# Reading a minibinder interface on a ZapC-domain protein

The target was a cell-division protein ZapC C-terminal domain-containing protein from Volucribacter, possibly a single domain of it: MGQQHFCQWQYNPVRGRLAILLPSKNLVFTTLTEKHLASDGFVNSPCSLVDFDDYNRFTQLLLACGFEQETLEILAYSAVATQHFLLPSQPKSWFFQPCGSENIEPQILAQVKIKQTGQWAMVLVTNIEGSVANCLWLENDLALTGLQLTFGEPFRIFVDRLQAVNLNITHQYYQQSA

The starting design was a helical minibinder of 66 residues: GFVRDLAGLSDDEVDEFFRLVEAAGEADRLLAYLERMAAQNPGSRIEELLARLFVRAEARQARRRQ

Computed backbone of the complex, before any changes:
Amino acid sequence: MGQQHFCQWQYNPVRGRLAILLPSKNLVFTTLTEKHLASDGFVNSPCSLVDFDDYNRFTQLLLACGFEQETLEILAYSAVATQHFLLPSQPKSWFFQPCGSENIEPQILAQVKIKQTGQWAMVLVTNIEGSVANCLWLENDLALTGLQLTFGEPFRIFVDRLQAVNLNITHQYYQQSA
Amino acid sequence: GFVRDLAGLSDDEVDEFFRLVEAAGEADRLLAYLERMAAQNPGSRIEELLARLFVRAEARQARRRQ
Repeated sequence: MGQQHFCQWQYNPVRGRLAILLPSKNLVFTTLTEKHLASDGFVNSPCSLVDFDDYNRFTQLLLACGFEQETLEILAYSAVATQHFLLPSQPKSWFFQPCGSENIEPQILAQVKIKQTGQWAMVLVTNIEGSVANCLWLENDLALTGLQLTFGEPFRIFVDRLQAVNLNITHQYYQQSA
Repeated sequence: GFVRDLAGLSDDEVDEFFRLVEAAGEADRLLAYLERMAAQNPGSRIEELLARLFVRAEARQARRRQ
């Protein structure tokens, strides 16, 4: 007898992406592809209601960024999936300016400074593993020699590259710069 | 999202969903989750969904007393 769950994570090999199967049987495809996934990301596993609490926290952060609803939902599910399934690859920290940050918490908005361009970029910090943060890239695609990041792509970075963005300040910041 | 997905279910789909949540042992956690969601979104359709699920939760507790 096959297991029945009200919601589950499943890797879809045709689309090449991790997806979440919702109670309606709708699939939402995340930004996590084969190269992003640890081995447990390829095994169907149940979601829990803790996952949906985390989904809500991420949607609240992402609303402050002004994404349209479909994009926001994909990013929020991708952030939850990143917490569980991201392969612990080498951090991409060399490309970003150290800033001496302290007390970076999980589940926040942050910014990083790209060394080559001097530009700031927004990221969503999902979880912290020691000195390394798992993040989603929240900007247009970045293409540098030796670094490719696409919108919504998970990546790993040393915490000392992250500058936390206050939720109220982030909301005001985006309103002013839009 | 998850709540919008639930709000779109038919009555038969809600019944099946709740059976699966009960089988997973998460019915109380679901109700607590929906209560938190309703508190964060007053005047929303979440309150209507919670009322539908409270009826299912009460029926579940009545069956357990048998």

The site combined target loops bearing F6, P23 and S24 with a helical surface, where nonpolar L49 and F52 lay near polar D53, N56 and E73. Every structure and binding effect described here was computed, not measured. Each variant was compared with its parent, the best design up to that point. Mutations always refer to the binder.

## 1. A24M/L30I

Binder A24, in helix 2, rested against target F6, and L30, in helix 3, against target L49. The predicted interface was poorer than the parent's. No reliable pose emerged. A longer methionine or a β-branched isoleucine may have disturbed close packing, but their effects could not be separated.

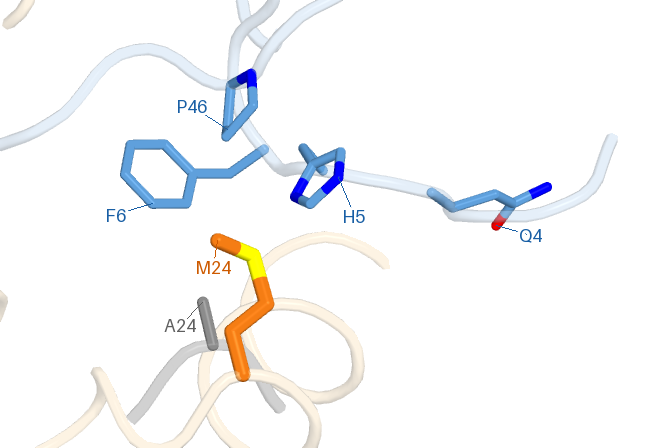
A24M near target Q4, H5 and F6, with the old side chain gray, the new one orange and target residues blue. These views use one predicted model apiece and draw its polar contacts as dashes; the text counts only contacts that most of the models share.

## 2. R36S

Binder R36, in helix 3, formed a salt bridge with target D53. With serine there, predicted affinity was essentially preserved, and the parent was kept. Serine made no lasting contact, but binder Q40 gained a hydrogen bond to target Q60, which may have offset the lost bridge.

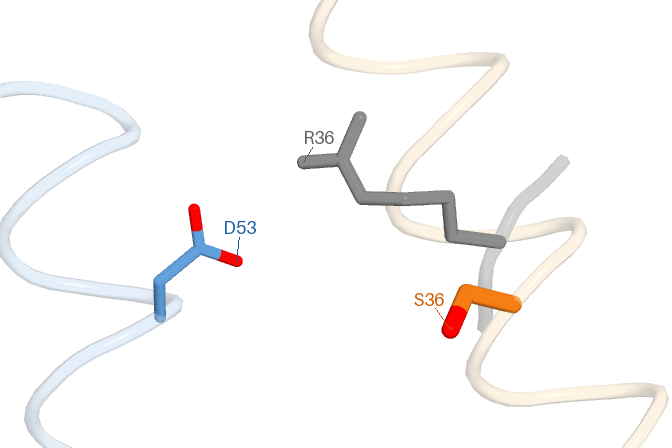
R36S beside target D53.

## 3. L9Y

Binder L9, in the loop after helix 1, lay against target P23 and S24. With tyrosine, the binder was expected to grip far more loosely. Its placement became uncertain, perhaps because a large, rigid ring could not reproduce leucine's fit.

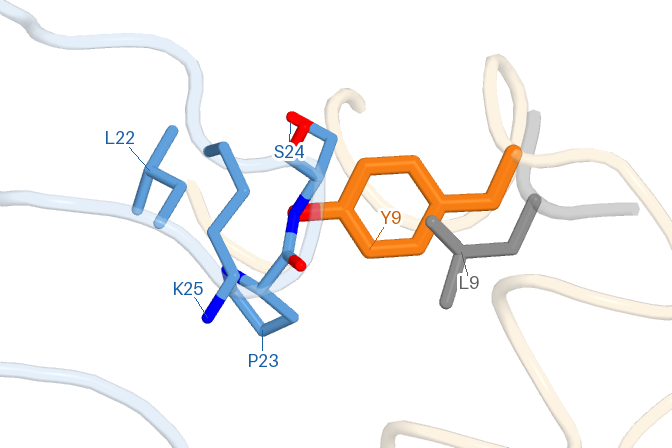
L9Y overlaid on the parent's pose, near target P23 and S24.

## 4. F2W

Binder F2, in helix 1, contacted target P23, L49 and F52, and its backbone hydrogen-bonded to Y77. All told, the variant was predicted to bind much more weakly. No dependable pose was found. Tryptophan kept the aromatic character, so its larger ring was the likely problem.

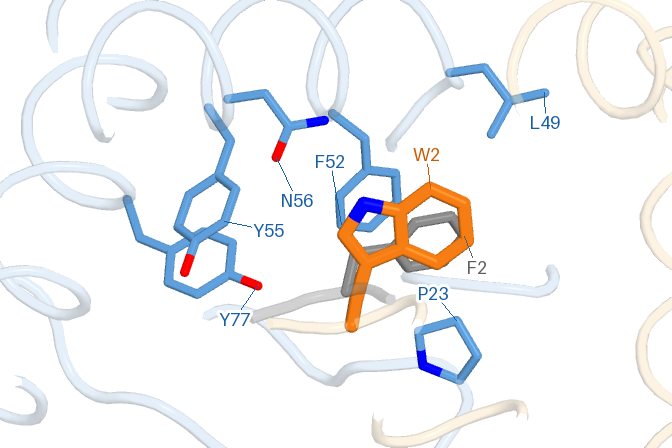
F2W among target P23, L49, F52 and Y77.

## 5. L9M/F17E

Binder L9 touched target P23 and S24, while F17, in helix 2, covered target F6 and P23. Predicted binding moved sharply downward, leaving no trustworthy pose. Putting a carboxylate against nonpolar rings is usually costly, although the methionine may also have contributed.

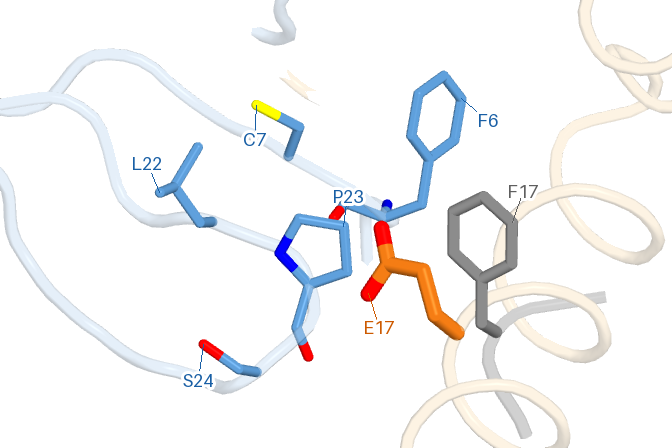
F17E superimposed on the parent's pose, near target F6 and P23.

## 6. R4A/R29Q

Binder R4, in helix 1, paired with target E73, and R29, in helix 3, leaned on target L49. On balance, modelled binding was unaffected, and the parent stayed. Alanine only grazed target A178, while glutamine still packed against L49. The salt bridge therefore seemed dispensable, at least in this combination.

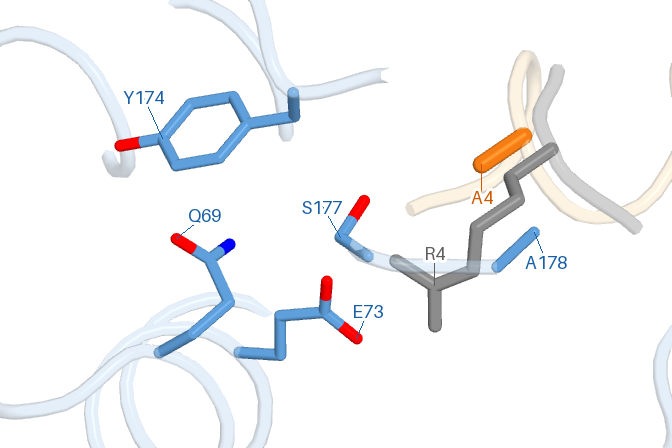
R4A near target Q69, E73 and A178.

## 7. A32P/E48D

Neither binder A32, in helix 3, nor E48, in helix 4, had a persistent target contact. The predicted interface improved on the parent's, and both mutations were carried forward. The new residues made no steady contacts either, leaving the gain unexplained. Proline usually bends or breaks a helix, so an indirect change in shape was possible.

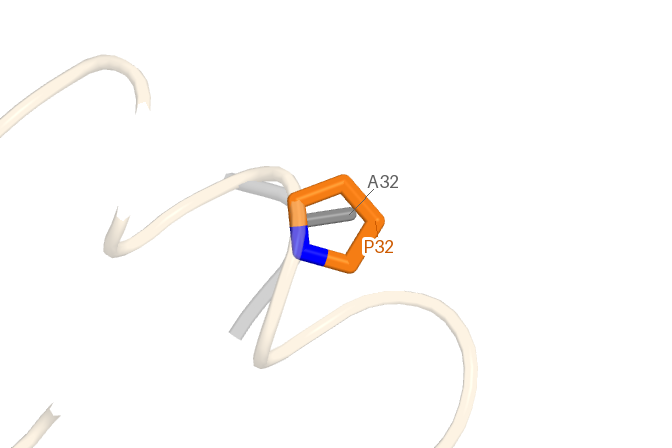
A32P, with no target residue close enough to draw.

## 8. F54R/Q61E

Binder F54 and Q61, both in helix 4, lacked stable contacts with the target. With the pair replaced, predicted affinity climbed, and this variant became the parent. Both positions stayed off the interface, but binder Y33 regained its packing on target D53 and its hydrogen bond to N56. The charged residues may have acted indirectly, and neither could be credited alone.

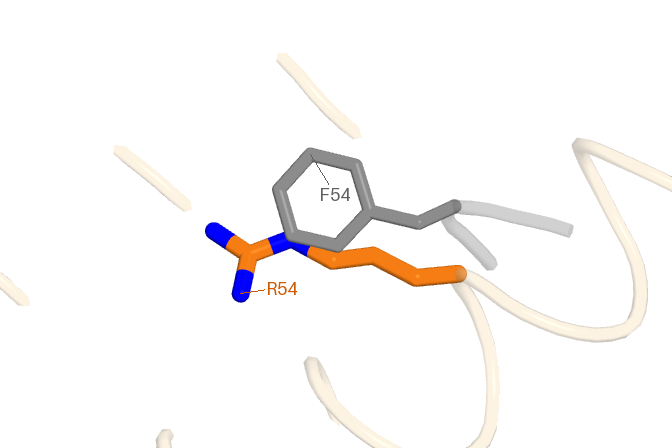
F54R, with no target residue within drawing range.

## 9. V3L/L30F

In the current parent, binder V3 in helix 1 touched target A178, and L30 touched target L49. The variant was expected to hold the target far more loosely. Leucine lost the A178 contact, while phenylalanine reached both L49 and F52. Binder Y33 gained contact with L49 as E26 stopped packing there, and binder D5 lost a hydrogen bond to target N26. The added bulk may have unsettled its neighbors.

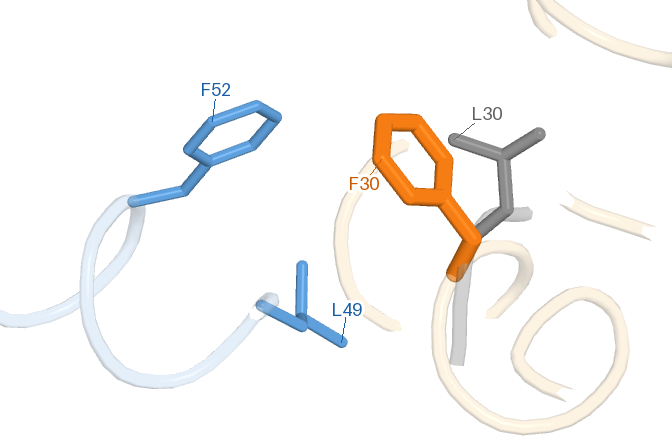
L30F beside target L49 and F52.

## 10. R29A

Binder R29 now only brushed target L49 and V50. Overall, the alanine variant was predicted to bind more weakly and was dropped. Alanine still grazed L49, and binder F2 recovered its backbone hydrogen bond to target Y77. Since glutamine had been tolerated alongside R4A, side-chain length may have mattered more than charge.

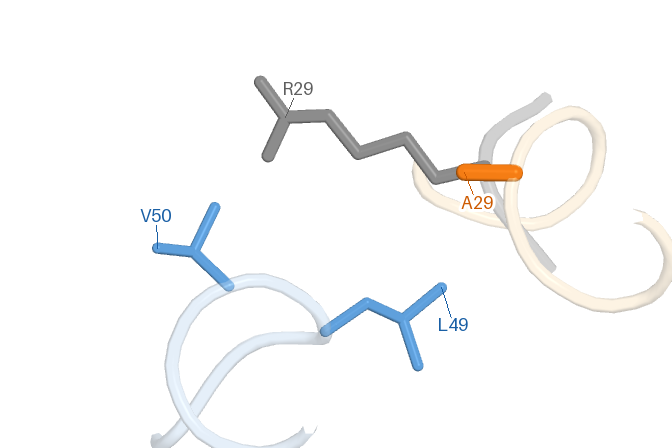
R29A near target L49 and V50.

## 11. M37G

Binder M37, in helix 3, lay against target N56. Computed binding shifted downward. Glycine made no steady contact, and binder Y33 lost its hydrogen bond to N56, although binder F2 and E26 gained bonds to target Y77 and S48, respectively. Lost packing and glycine's low helix propensity were both plausible causes.

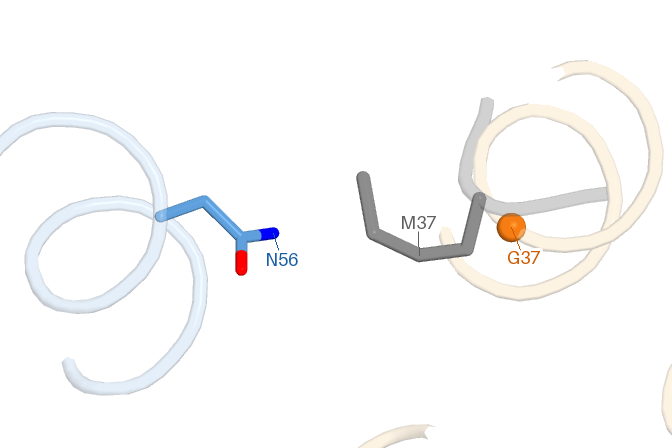
M37G beside target N56.

## 12. F17Y/Y33F

Binder F17 covered target F6 and P23. Binder Y33, in helix 3, packed against target F52 and D53 and hydrogen-bonded to N56. The net prediction was much poorer binding. The binder adopted a different pose, with Y17 bonded to the backbone of target A64 and F33 among target C65, F67, M122, L138 and E139. A hydroxyl added at a nonpolar contact, or one removed from a polar contact, could have undermined the original fit.

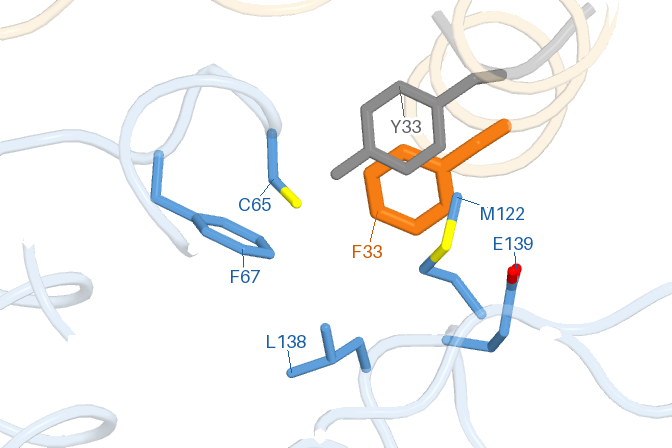
Y33F near target C65, F67, M122, L138 and E139, with the parent laid onto the variant's pose.

## 13. E26N

Binder E26, in helix 3, nestled against target F6, S48 and L49 and hydrogen-bonded to the L49 backbone. The modelled interface was far worse than the parent's. No pose could be assigned with confidence. Shorter and uncharged, asparagine probably could not supply both the packing and the backbone bond.

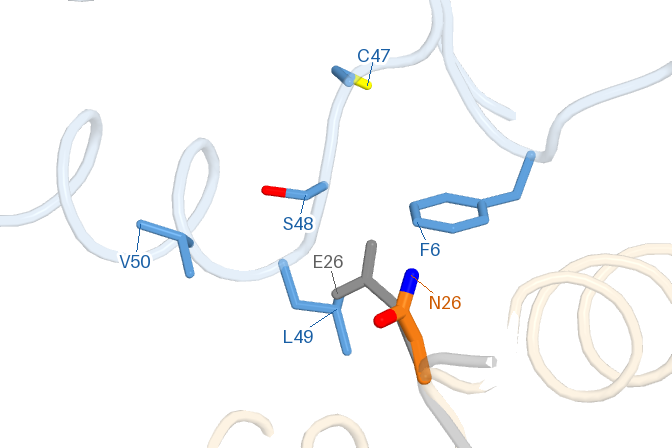
E26N overlaid on the parent's pose, near target F6, S48 and L49.

## 14. R36K

Binder R36 still formed its salt bridge with target D53. With lysine, predicted affinity fell steeply. The bridge survived and binder F2 regained its backbone bond to target Y77, but binder D5 and Y33 lost hydrogen bonds to target N26 and N56, respectively. These contacts did not readily explain so large a drop, especially as serine had been tolerated in an earlier parent.

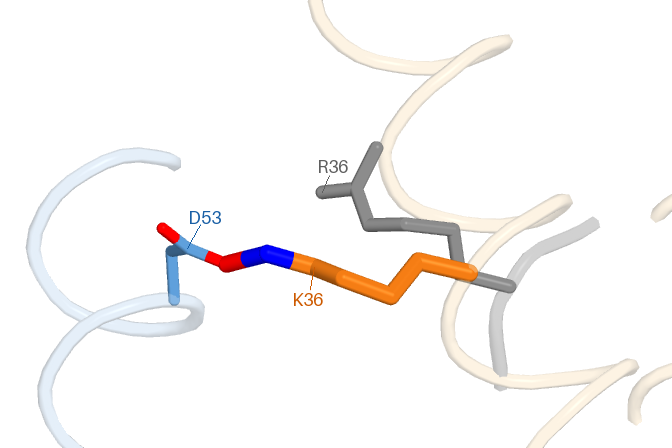
R36K beside target D53.

## 15. G1Q/R4Y

The backbone of binder G1, at the N terminus, hydrogen-bonded to target E73, while R4 bridged to E73 and touched A178. The variant's expected grip was much looser. The pose shifted, glutamine merely skimmed target Y55, Q69 and E73, and tyrosine found no lasting partner. Binder D5 and Y33 again lost their bonds to target N26 and N56. Given the earlier tolerance of R4A, added bulk or the loss of glycine seemed likelier causes than the missing charge.

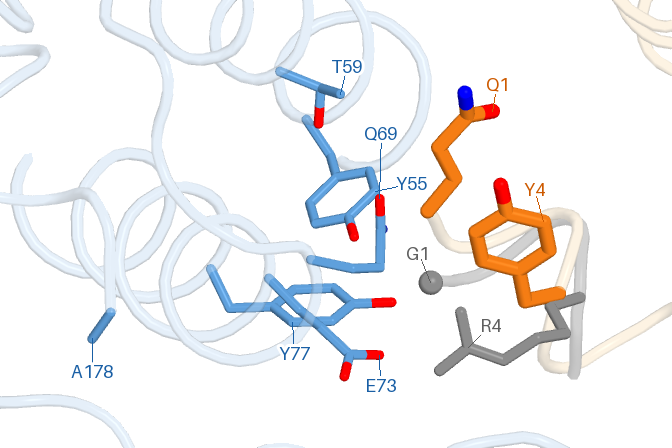
G1Q/R4Y near target Y55, Q69, E73 and A178.

## 16. L20F/M37L

Binder L20, in helix 2, packed along target Q4, H5 and F6, and M37 met target N56. Together, the mutations were predicted to weaken binding greatly. With no reliable pose, the cause remained open: either the wider ring or the branched leucine might have fitted poorly.

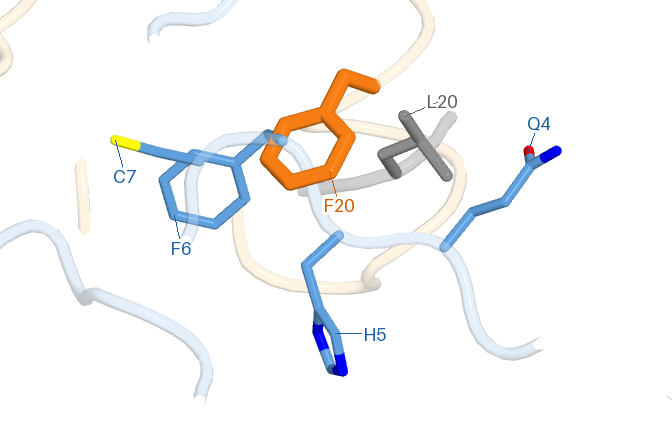
L20F superimposed on the parent's pose, near target Q4, H5 and F6.

## 17. L9I/E16S

Binder L9 sat against target P23 and S24, while E16, in helix 2, grazed target Q4. Predicted binding went steeply downward, and the pose was unresolved. Every variant replacing L9 had fared badly, suggesting a need for leucine's particular shape, though only L9Y tested that position alone.

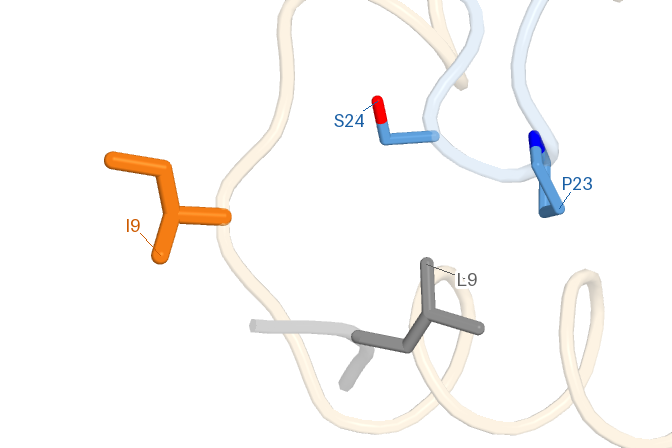
L9I overlaid on the parent's pose, near target P23 and S24.

## 18. L53A

Binder L53, in helix 4, had no consistent target contact. The result was improved predicted binding, and the mutation was kept. Alanine also stayed off the interface, but binder F2 gained packing on target C7, F17 on F52, and R29 on V50. A smaller side chain may have let the helices settle differently. Binder Y33 lost its D53 packing and N56 bond, and binder D5 its bond to target N26, so these contacts appeared dispensable.

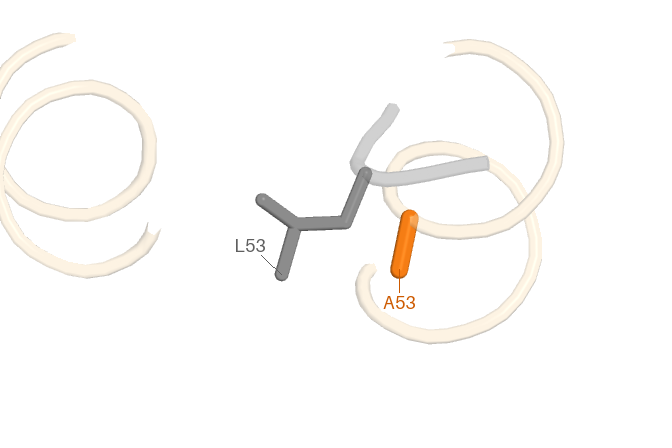
L53A, with no target residue near enough to show.

## What the predictions favor

The best design carried A32P/E48D/L53A/F54R/Q61E and was predicted to bind far better than the start, with a confidently modelled interface: GFVRDLAGLSDDEVDEFFRLVEAAGEADRLLPYLERMAAQNPGSRIEDLLARARVRAEAREARRRQ

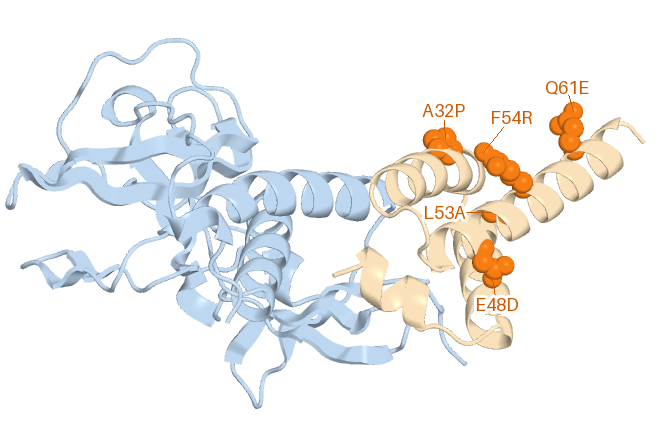
The final complex, with the target pale blue, the binder pale orange and side chains that differ from the start as orange spheres.

The predictions favor a closely fitted nonpolar center. Binder F2 ended up among target C7, I20, L22, F52, Y55 and Y77, and phenylalanine suited it better than tryptophan. Binder L9 and F17 covered target P23, while F17, L20, V21 and A24 surrounded target F6, and L30 met target L49. Leucine was favored at position 9. The original side chains also looked safest at 17, 20, 24 and 30, though those were changed only in paired mutations.

Around that center, the predictions favor glutamate at binder position 26 to bond with the target L49 backbone, a long side chain at 29, and methionine over glycine at 37. Binder G1 bonded to target E73, D5 to target S24, and Y33 packed on target F52, but none was mutated alone. The salt bridges from binder R4 and R36 seemed less critical, yet preserving the charge with R36K did not preserve predicted binding.

The models argue against adding bulk or polarity to the nonpolar contacts, and against assuming that a conservative substitution is harmless. Every gain came from positions without steady target contacts, so the predictions favor keeping the binding face intact and adjusting the helices that support it.